# Sequence changes in a minibinder against a Trifolium RNase H type-1 domain-containing protein

The target was an RNase H type-1 domain-containing protein from Trifolium.

Target sequence: MKCNIDGAAKGNTGLAGCGGVFRNHEANLLYYFAEPLGFFTSFQAELSAAISAIEVAFRFNWHNLWIETDSTLVVRAFQNHSYVVTWNLRNKWTNALFLFKQLNGIVSHIFREGNQVADSLANYGCTLTSSSSCHQAPGFIRYGSEKNKLGFPSFRIYS

Starting binder sequence: NDDDEEEAEIRRLARQIVAVFRARGIDLIAEVREELAESDEAREDVDGDAIAALFLKGGKLPVLIFDDVESMREYLEAIQ

The two are predicted to dock like this:
């Protein structure tokens, strides 16, 4: 199971959100999430995306979780358990790492250009008052791009 | 009293969290005992009715950590 994640913040700190999209080995979208975070830094938003992705994967019993992120800091946080995360996320991060181990999780870096859906979900999260999730792609995921590099169908769903 | 009521709530939530992990084939109590055995810290009896926050010295990953009862509730909602 692969999840692409991203976080966004409108300042350092600023109004923040996170998001992620789950796809199976055939690249079919199975699930998405978008969350408002209040006022966070970009790193805190990206870390929150990882925490939420792991918790969602555990809730659905999705093993062999592969997280892709365009944040090298998040990759480092997974790779070095002594890496200092912000105090306000320290406990949630520790608990997420335990789940990640149980899910046989792996993490890798992806360039921003390949992470546009997750970026759109993170920015959508900034606009929300409560979390949003669905087993289908929201129509706005393909908004602003007519070139479908990932082979997604060209249709729109309002949610 | 209020302390007794909070302790009872913590024990109830801990049992539910243990049950969620057990349904997934994960023995959370065994994981806690294994982490303590690898630590140089003095051993305490690990009660299956409670999940204590564990801080590992020497760089080992702790099992689960909660600041308060509300964070336990939020976690349980997120994983079940």
């Amino acid at each position: 199971m692969k999840c692409n994640i991203d976080g966004a913040a409108k300042g350092n700190t600023g109004l923040a959100g996170c998001g992620g999209v789950f796809r199976n080995h055939e690249a079919n979208l199975l699930y998405y999430f978008a969350e408002p975070l209040g006022f966070f830094t970009s790193f805190q938003a990206e870390l929150s995306a990882a925490i939420s992705a792991i918790e969602v994967a555990f809730r659905f019993n999705w093993h062999n979780l592969w997280i892709e992120t365009d944040s090298t800091l998040v990759v480092r946080a997974f790779q070095n358990h002594s890496y200092v995360v912000t105090w306000n996320l320290r406990n949630k991060w520790t608990n997420a790492l335990f789940l990640f181990k149980q899910l046989n999780g792996i993490v890798s870096h992806i360039f921003r250009e390949g992470n546009q859906v997750a970026d759109s979900l993170a920015n959508y999260g900034c606009t929300l008052t409560s979390s949003s999730s669905c087993h289908q792609a929201p129509g706005f995921i393909r908004y602003g791009s007519e070139k479908n590099k990932l082979g997604f169908p060209s249709f729109r769903i309002y949610s | 009293n209020d302390d007794d009521e909070e302790e009872a709530e913590i024990r109830r939530l801990a049992r539910q969290i243990v049950a969620v992990f057990r349904a997934r084939g994960i023995d959370l109590i065994a994981e806690v005992r294994e982490e303590l055995a690898e630590s140089d810290e003095a051993r305490e009896d690990v009660d299956g009715d409670a999940i204590a926050a564990l801080f590992l010295k020497g760089g080992k990953l702790p099992v689960l950590i909660f600041d308060d009862v509300e964070s336990m509730r939020e976690y349980l909602e997120a994983i079940q």

All structures and binding outcomes were predicted by a computational model, and none was measured experimentally.

## V63K, I65V, F66L and I79M

In the starting binder, V63 on strand 3 rested against target F98, while I65 met target N91 and T94 and made a backbone hydrogen bond to N95. Binder F66 grazed target N91 and N95, and I79 on helix 3 contacted target F58. Changing all four was predicted to impair binding, so the parent sequence was retained.

V65 preserved the isoleucine's contacts and M79 also reached target L99, but binder D67 lost its hydrogen bond to target N91. K63 lay near target K101, where repulsion between positive charges may have contributed.

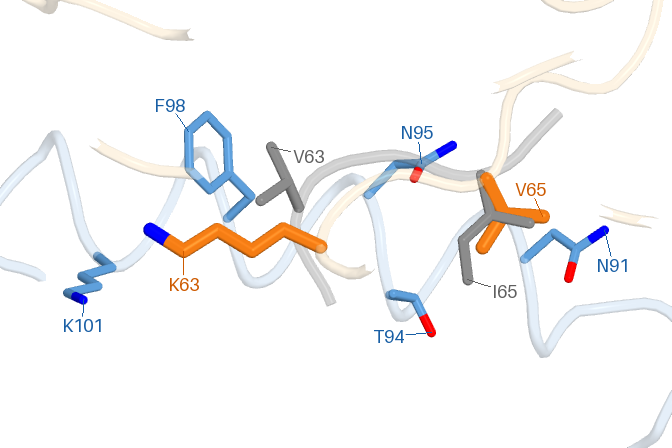
I65V and V63K near target N91, T94, N95, F98 and K101, with old side chains in gray, new ones in orange and target residues in blue. Each close-up shows one of several predicted models, with close polar atoms joined by dashes; the text follows the consensus of the predictions, so the two can differ.

## Y75S

Binder Y75, on helix 3, lay against target N95 and L99. With serine in its place, predicted binding was weaker, and the change was dropped.

S75 only brushed target N95 and no longer reached L99. Although binder L64 gained contact with target F98, serine was probably too small to cover the surface occupied by the ring.

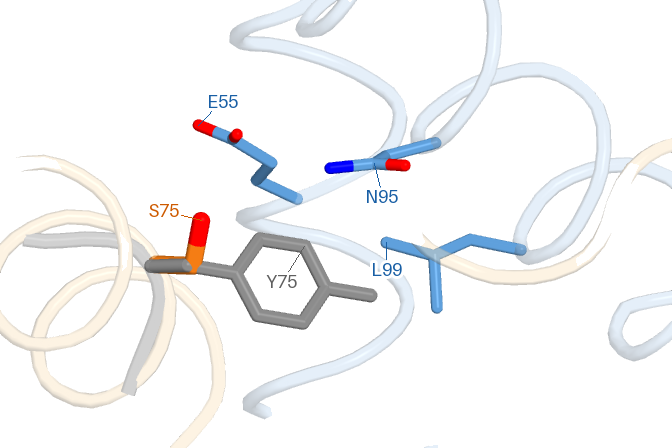
Y75S with target E55, N95 and L99.

## R24W

R24, on binder helix 1, hydrogen-bonded to the backbone of target F58 and R59 and leaned on F58 and N61. The tryptophan variant underperformed in silico and was set aside.

W24 contacted target F58, N61, H63 and L103, but the hydrogen bonds disappeared, as did the contact between binder I26 and target F58. Broader packing apparently could not replace arginine's donation to backbone carbonyls.

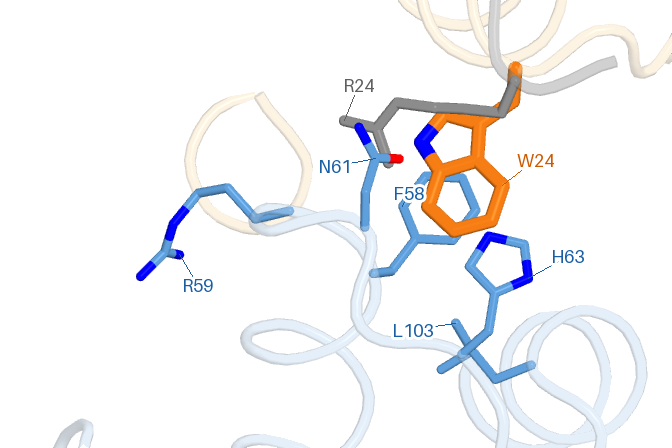
R24W with target F58, R59, N61, H63 and L103.

## V20A, L64P, I65L and F66M

Binder V20, on helix 1, grazed target F58. On strand 3, L64 contacted target N95, I65 met N91, T94 and N95, and F66 brushed N91 and N95. By the model, the variant was far less likely to bind, leaving the parent sequence in place.

P64 and L65 kept the earlier contacts, A20 and M66 made no stable ones, and binder Y75 lost target L99. Proline lacks a backbone NH and may have strained the strand, though its effect was not isolated.

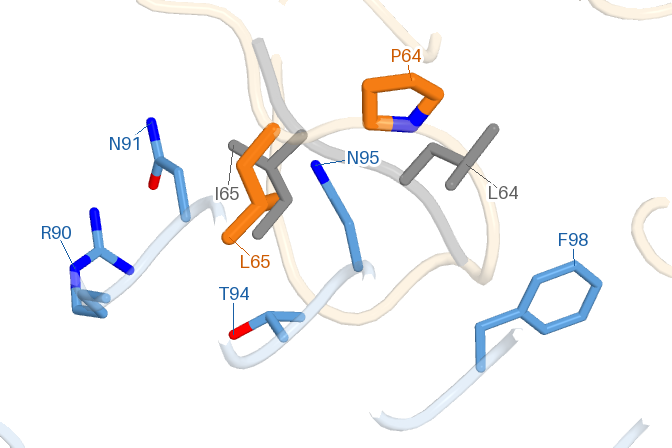
I65L and L64P with target R90, N91, T94, N95 and F98.

## E31R

E31, on binder strand 1, touched target F98. Reversing its charge left predicted binding essentially unchanged, and glutamate was kept.

R31 had no persistent contact with the target, which suggested that this position's contact with target F98 contributed little.

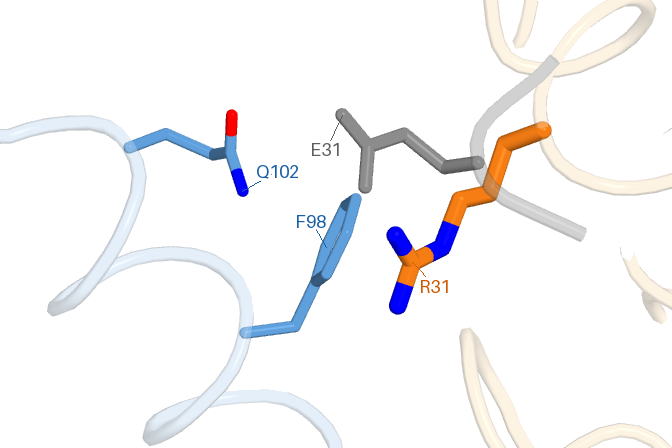
E31R with target F98 and Q102.

## L56R, D67N, Y75F and E77R

L56, on binder strand 2, had no stable target contact, and loop residue D67 hydrogen-bonded to target N91. On helix 3, Y75 lay against target N95 and L99, and E77 grazed R59. This variant outperformed the parent sequence in silico and replaced it, carrying all four changes forward.

The contacts stayed much the same and did not explain the gain. N67 kept the hydrogen bond without a charge, and F75 offered a less polar ring to target L99. Either could have helped, but no change was tested alone.

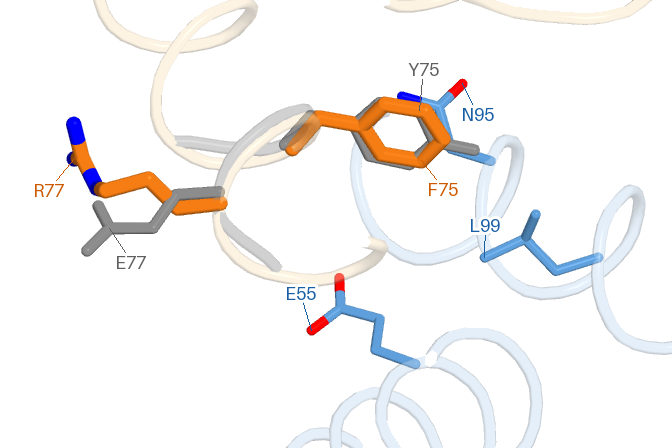
Y75F and E77R with target E55, N95 and L99.

## F21I, L64Y, I65Q and F75M

Binder F21, on helix 1, sat against the hydrophobic target residues F58, F98 and L99. Binder L64 now contacted target N95 and F98, I65 met N91, T94 and N95, and F75 covered N95 and L99. Predicted binding was much weaker with these changes, and none was adopted.

The model could not place the variant reliably. Removing two aromatic rings while altering strand 3 may have disrupted the central packing.

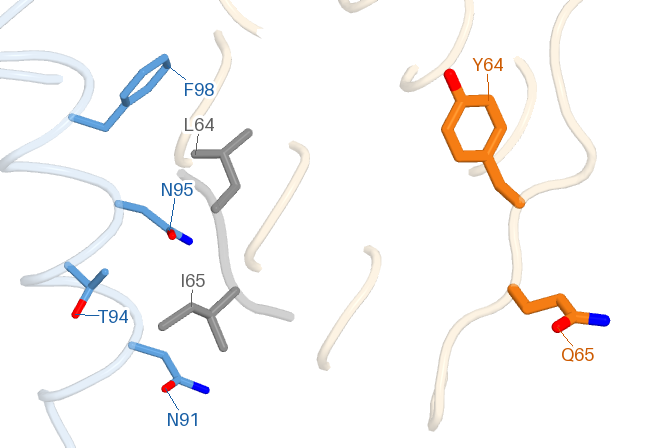
I65Q and L64Y with target N91, T94, N95 and F98, with the variant overlaid on the parent's pose.

## E31Q

In the current parent sequence, binder E31 made no lasting target contact. Its neutral counterpart, glutamine, was expected neither to help nor to hurt, and was not carried forward.

Q31 touched target F98. As with arginine, the result suggested that neither this contact nor the charge here mattered much.

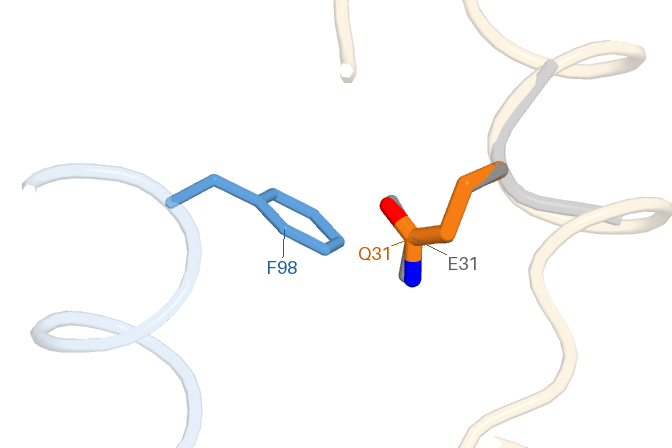
E31Q with target F98.

## I26E, L64Y, N67Y and E74W

Binder loop residue I26 contacted target F58 and Q102, and L64 contacted N95 and F98. Binder N67 hydrogen-bonded to target N91, while E74 on helix 3 grazed K92. Together, the changes were predicted to impair binding severely and were discarded.

No dependable binding pose emerged. A charge beside target F58, or larger aromatic side chains at the other positions, could each have interfered.

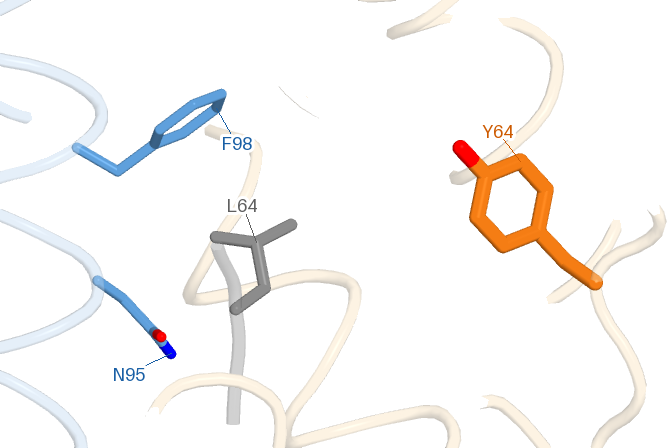
L64Y with target N95 and F98, with the variant superimposed on the parent's pose.

## G48P, V63A, N67D and F75Y

G48 lay in a binder loop without stable target contact. Binder V63 touched target F98, N67 hydrogen-bonded to N91, and F75 met N95 and L99. The variant, which restored the starting residues at 67 and 75, was less likely to bind by the model and was not kept.

The contacts at these positions persisted, leaving the decline unexplained. The reversions may have undone the earlier gain, but a stiffer loop or the smaller A63 could also have been responsible.

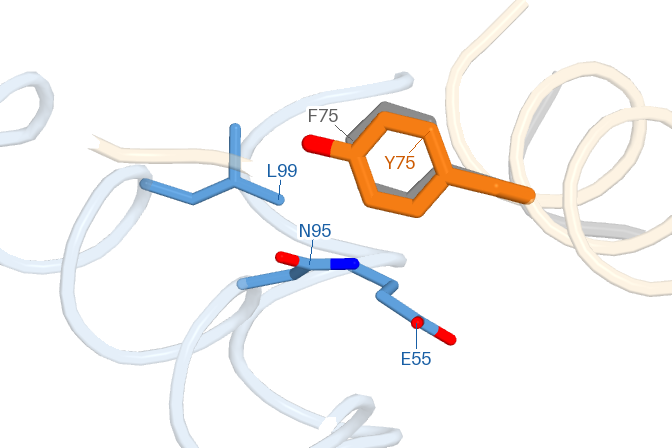
F75Y with target E55, N95 and L99.

## L64Y

Binder L64, which rested on target N95 and F98, was next changed to tyrosine alone. The variant underperformed by a wide margin in silico, so leucine stayed.

Y64 made no stable target contact. Binder I26 also lost target F58, V63 lost F98, and I65 lost N91. The larger ring probably did not fit the leucine's space and unsettled the surrounding interface. This change could have been enough to account for both earlier results involving L64Y.

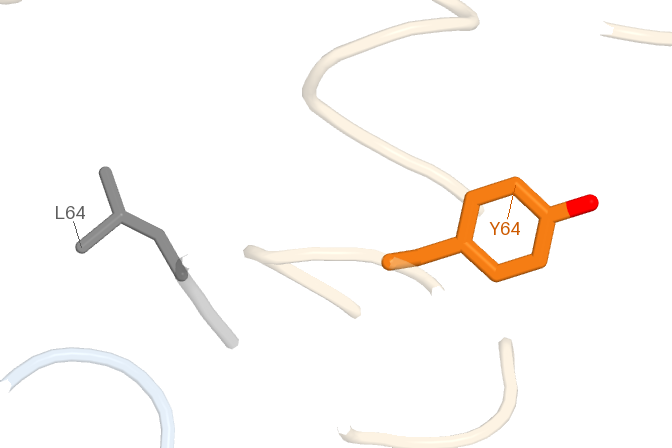
L64Y, with the parent binder overlaid on the variant's pose and no target residue near enough to draw.

## L64K, N67Q, F75Y and Q80M

Binder L64 contacted target N95 and F98, N67 hydrogen-bonded to N91, F75 met N95 and L99, and the terminal Q80 brushed R59. These changes were expected to hurt binding greatly, and the parent sequence stood.

The variant had no reliable pose. A charged lysine would plausibly suit the site beside target F98 less well than leucine, though the other changes may have contributed.

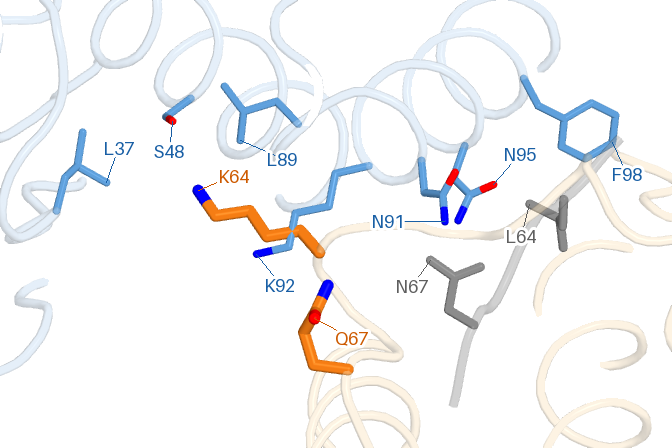
L64K and N67Q near target N91, K92, N95 and F98, with the variant placed on the parent's pose.

## L64S, F75Y, A78N and Q80P

Binder L64 and F75 both touched target N95, and reached F98 and L99, respectively. A78, on binder helix 3, lay against target E55 and made a backbone hydrogen bond to R59, which binder Q80 grazed. Predicted binding became far weaker, and the variant was rejected.

Its position on the target was uncertain. Serine may have removed needed hydrophobic bulk at 64, and asparagine may have crowded the helix against target E55.

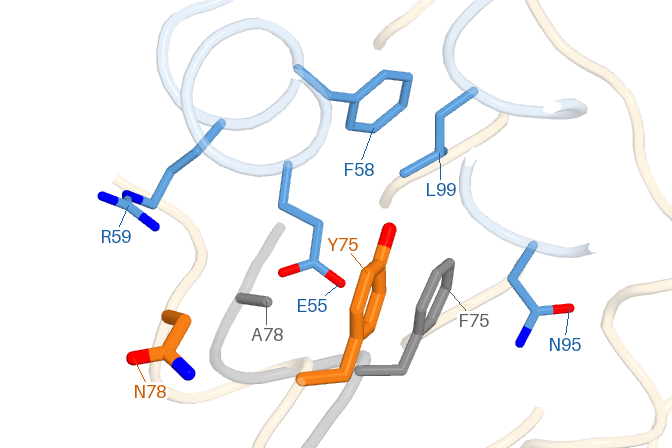
F75Y and A78N with target E55, F58, R59, N95 and L99, with the variant overlaid on the parent's pose.

## V32S

V32, on binder strand 1, had no sustained contact with the target. Serine here was predicted to improve binding substantially, and the variant became the parent sequence.

S32 made no stable target contact either. Meanwhile, binder I26 lost target F58, I65 lost T94, and F75 lost N95. The contacts did not explain the gain, which may have arisen indirectly through the binder's fold or orientation.

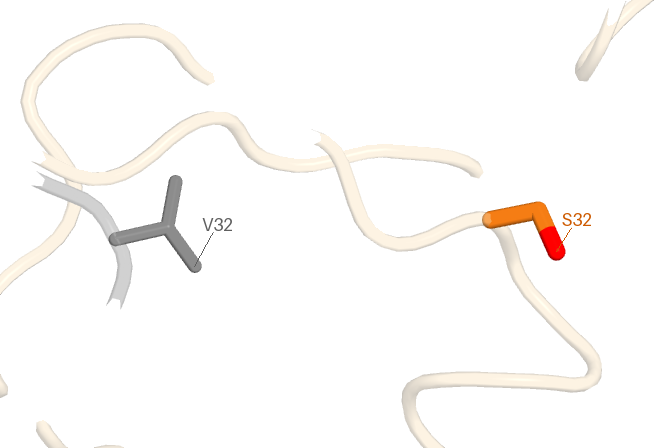
V32S, with the previous binder superimposed on the variant's pose and no target residue near enough to draw.

## N1D, R11E, R56L and A78S

Binder N1, at the terminus, and R11, on helix 1, had no stable target contacts. Binder R56 now grazed target F98 and Q102, and A78 met E55 and R59. The variant underperformed in silico and was not taken further.

L56 settled against target F98, and S78 kept the alanine's contacts, so no lost interaction explained the result. The more negative overall charge or the poorer helix-forming tendency of serine may have played a part.

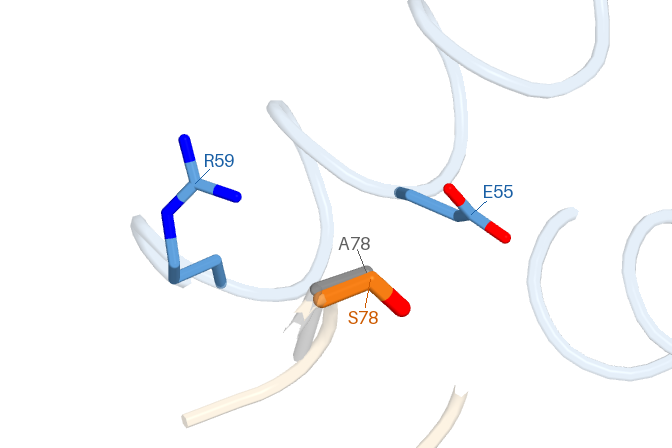
A78S with target E55 and R59.

## R56M

Binder R56, in light contact with target F98 and Q102, was changed to methionine. By the model, the variant was about as likely to bind as the parent sequence, which was retained.

M56 rested against target F98 without evident benefit. Positive charge at this position therefore appeared dispensable.

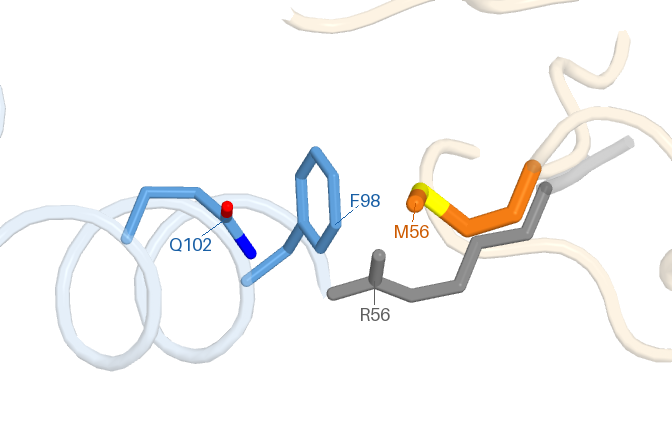
R56M with target F98 and Q102.

## F66K

F66, on binder strand 3, only skimmed target N91 and N95. Lysine here was expected to hurt binding considerably and was not adopted.

The model found no trustworthy pose. Because its target contacts were so slight, the phenylalanine may have served mainly to support the binder's own structure. The earlier variants containing F66L and F66M were consistent with this, although both carried other changes.

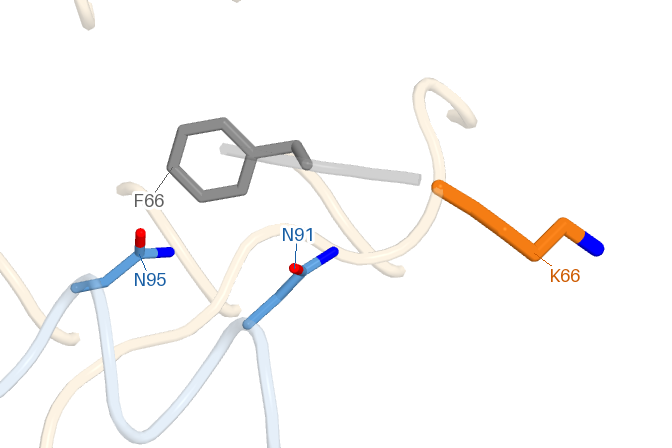
F66K with target N91 and N95, with the variant placed on the parent's pose.

## I26L, L28K, I65L and F75L

Binder I26 contacted target Q102, and L28 on strand 1 contacted F98. Binder I65 met target N91 and kept its backbone hydrogen bond to N95, while F75 lay against L99. The changes were predicted to impair binding sharply, and all were dropped.

No convincing pose was obtained. L28K put a charge into hydrophobic packing at target F98 and was a plausible cause, but the three leucines also altered interface shape.

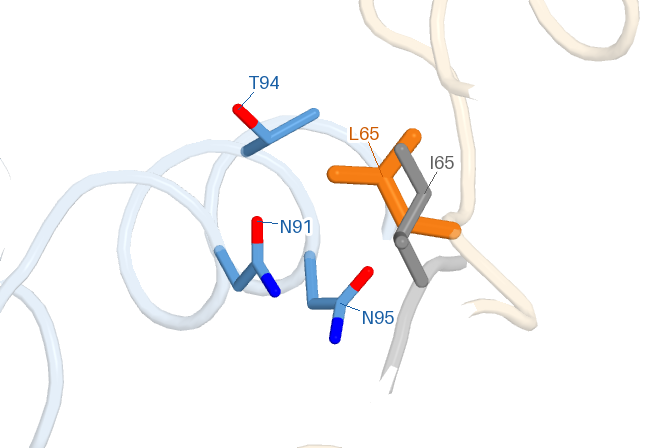
I65L with target N91, T94 and N95.

## The final design and the target's preferences

The best design was the V32S variant, which also carried L56R, D67N, Y75F and E77R. Its predicted binding was far stronger than that of the starting binder, and its interface was modelled with confidence.

Final binder sequence: NDDDEEEAEIRRLARQIVAVFRARGIDLIAESREELAESDEAREDVDGDAIAALFRKGGKLPVLIFNDVESMREFLRAIQ

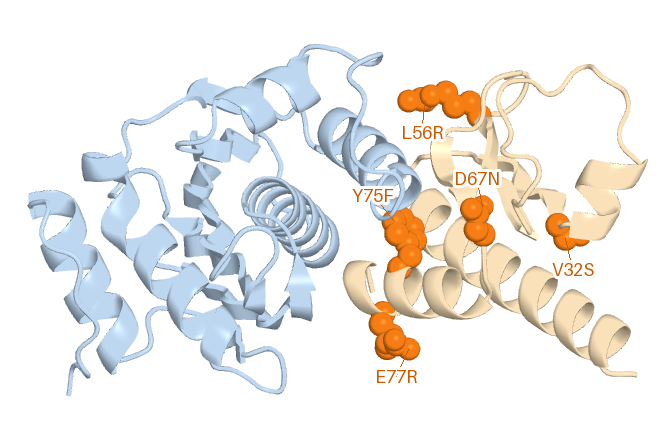
The final complex, with the target in pale blue, the binder in pale orange and side chains differing from the start as orange spheres.

The predictions favored hydrophobic coverage of target F58, F98 and L99. Binder F21 spanned all three, with L28, V63 and L64 on target F98, I79 on F58, and F75 on L99. Leucine was preferred at binder position 64, where every variant with a replacement fared much worse, and an aromatic ring was preferred to serine at 75.

Polar contacts bordered this patch. Arginine at binder position 24 was favored over tryptophan, probably for its hydrogen bonds to the backbone of target F58 and R59. Binder N67 hydrogen-bonded to target N91, and I65 and A78 made backbone hydrogen bonds to target N95 and R59, respectively. Binder D47 and E74 formed salt bridges with target R90 and K92, though neither was tested alone.

The predictions also favored serine at binder position 32 and phenylalanine at 66, despite little or no target contact, while extra packing on target F98 from 31 or 56 brought no gain. They argued against tyrosine at 64, lysine at 66 and, more tentatively, lysine at 28 or 63, beside target F98.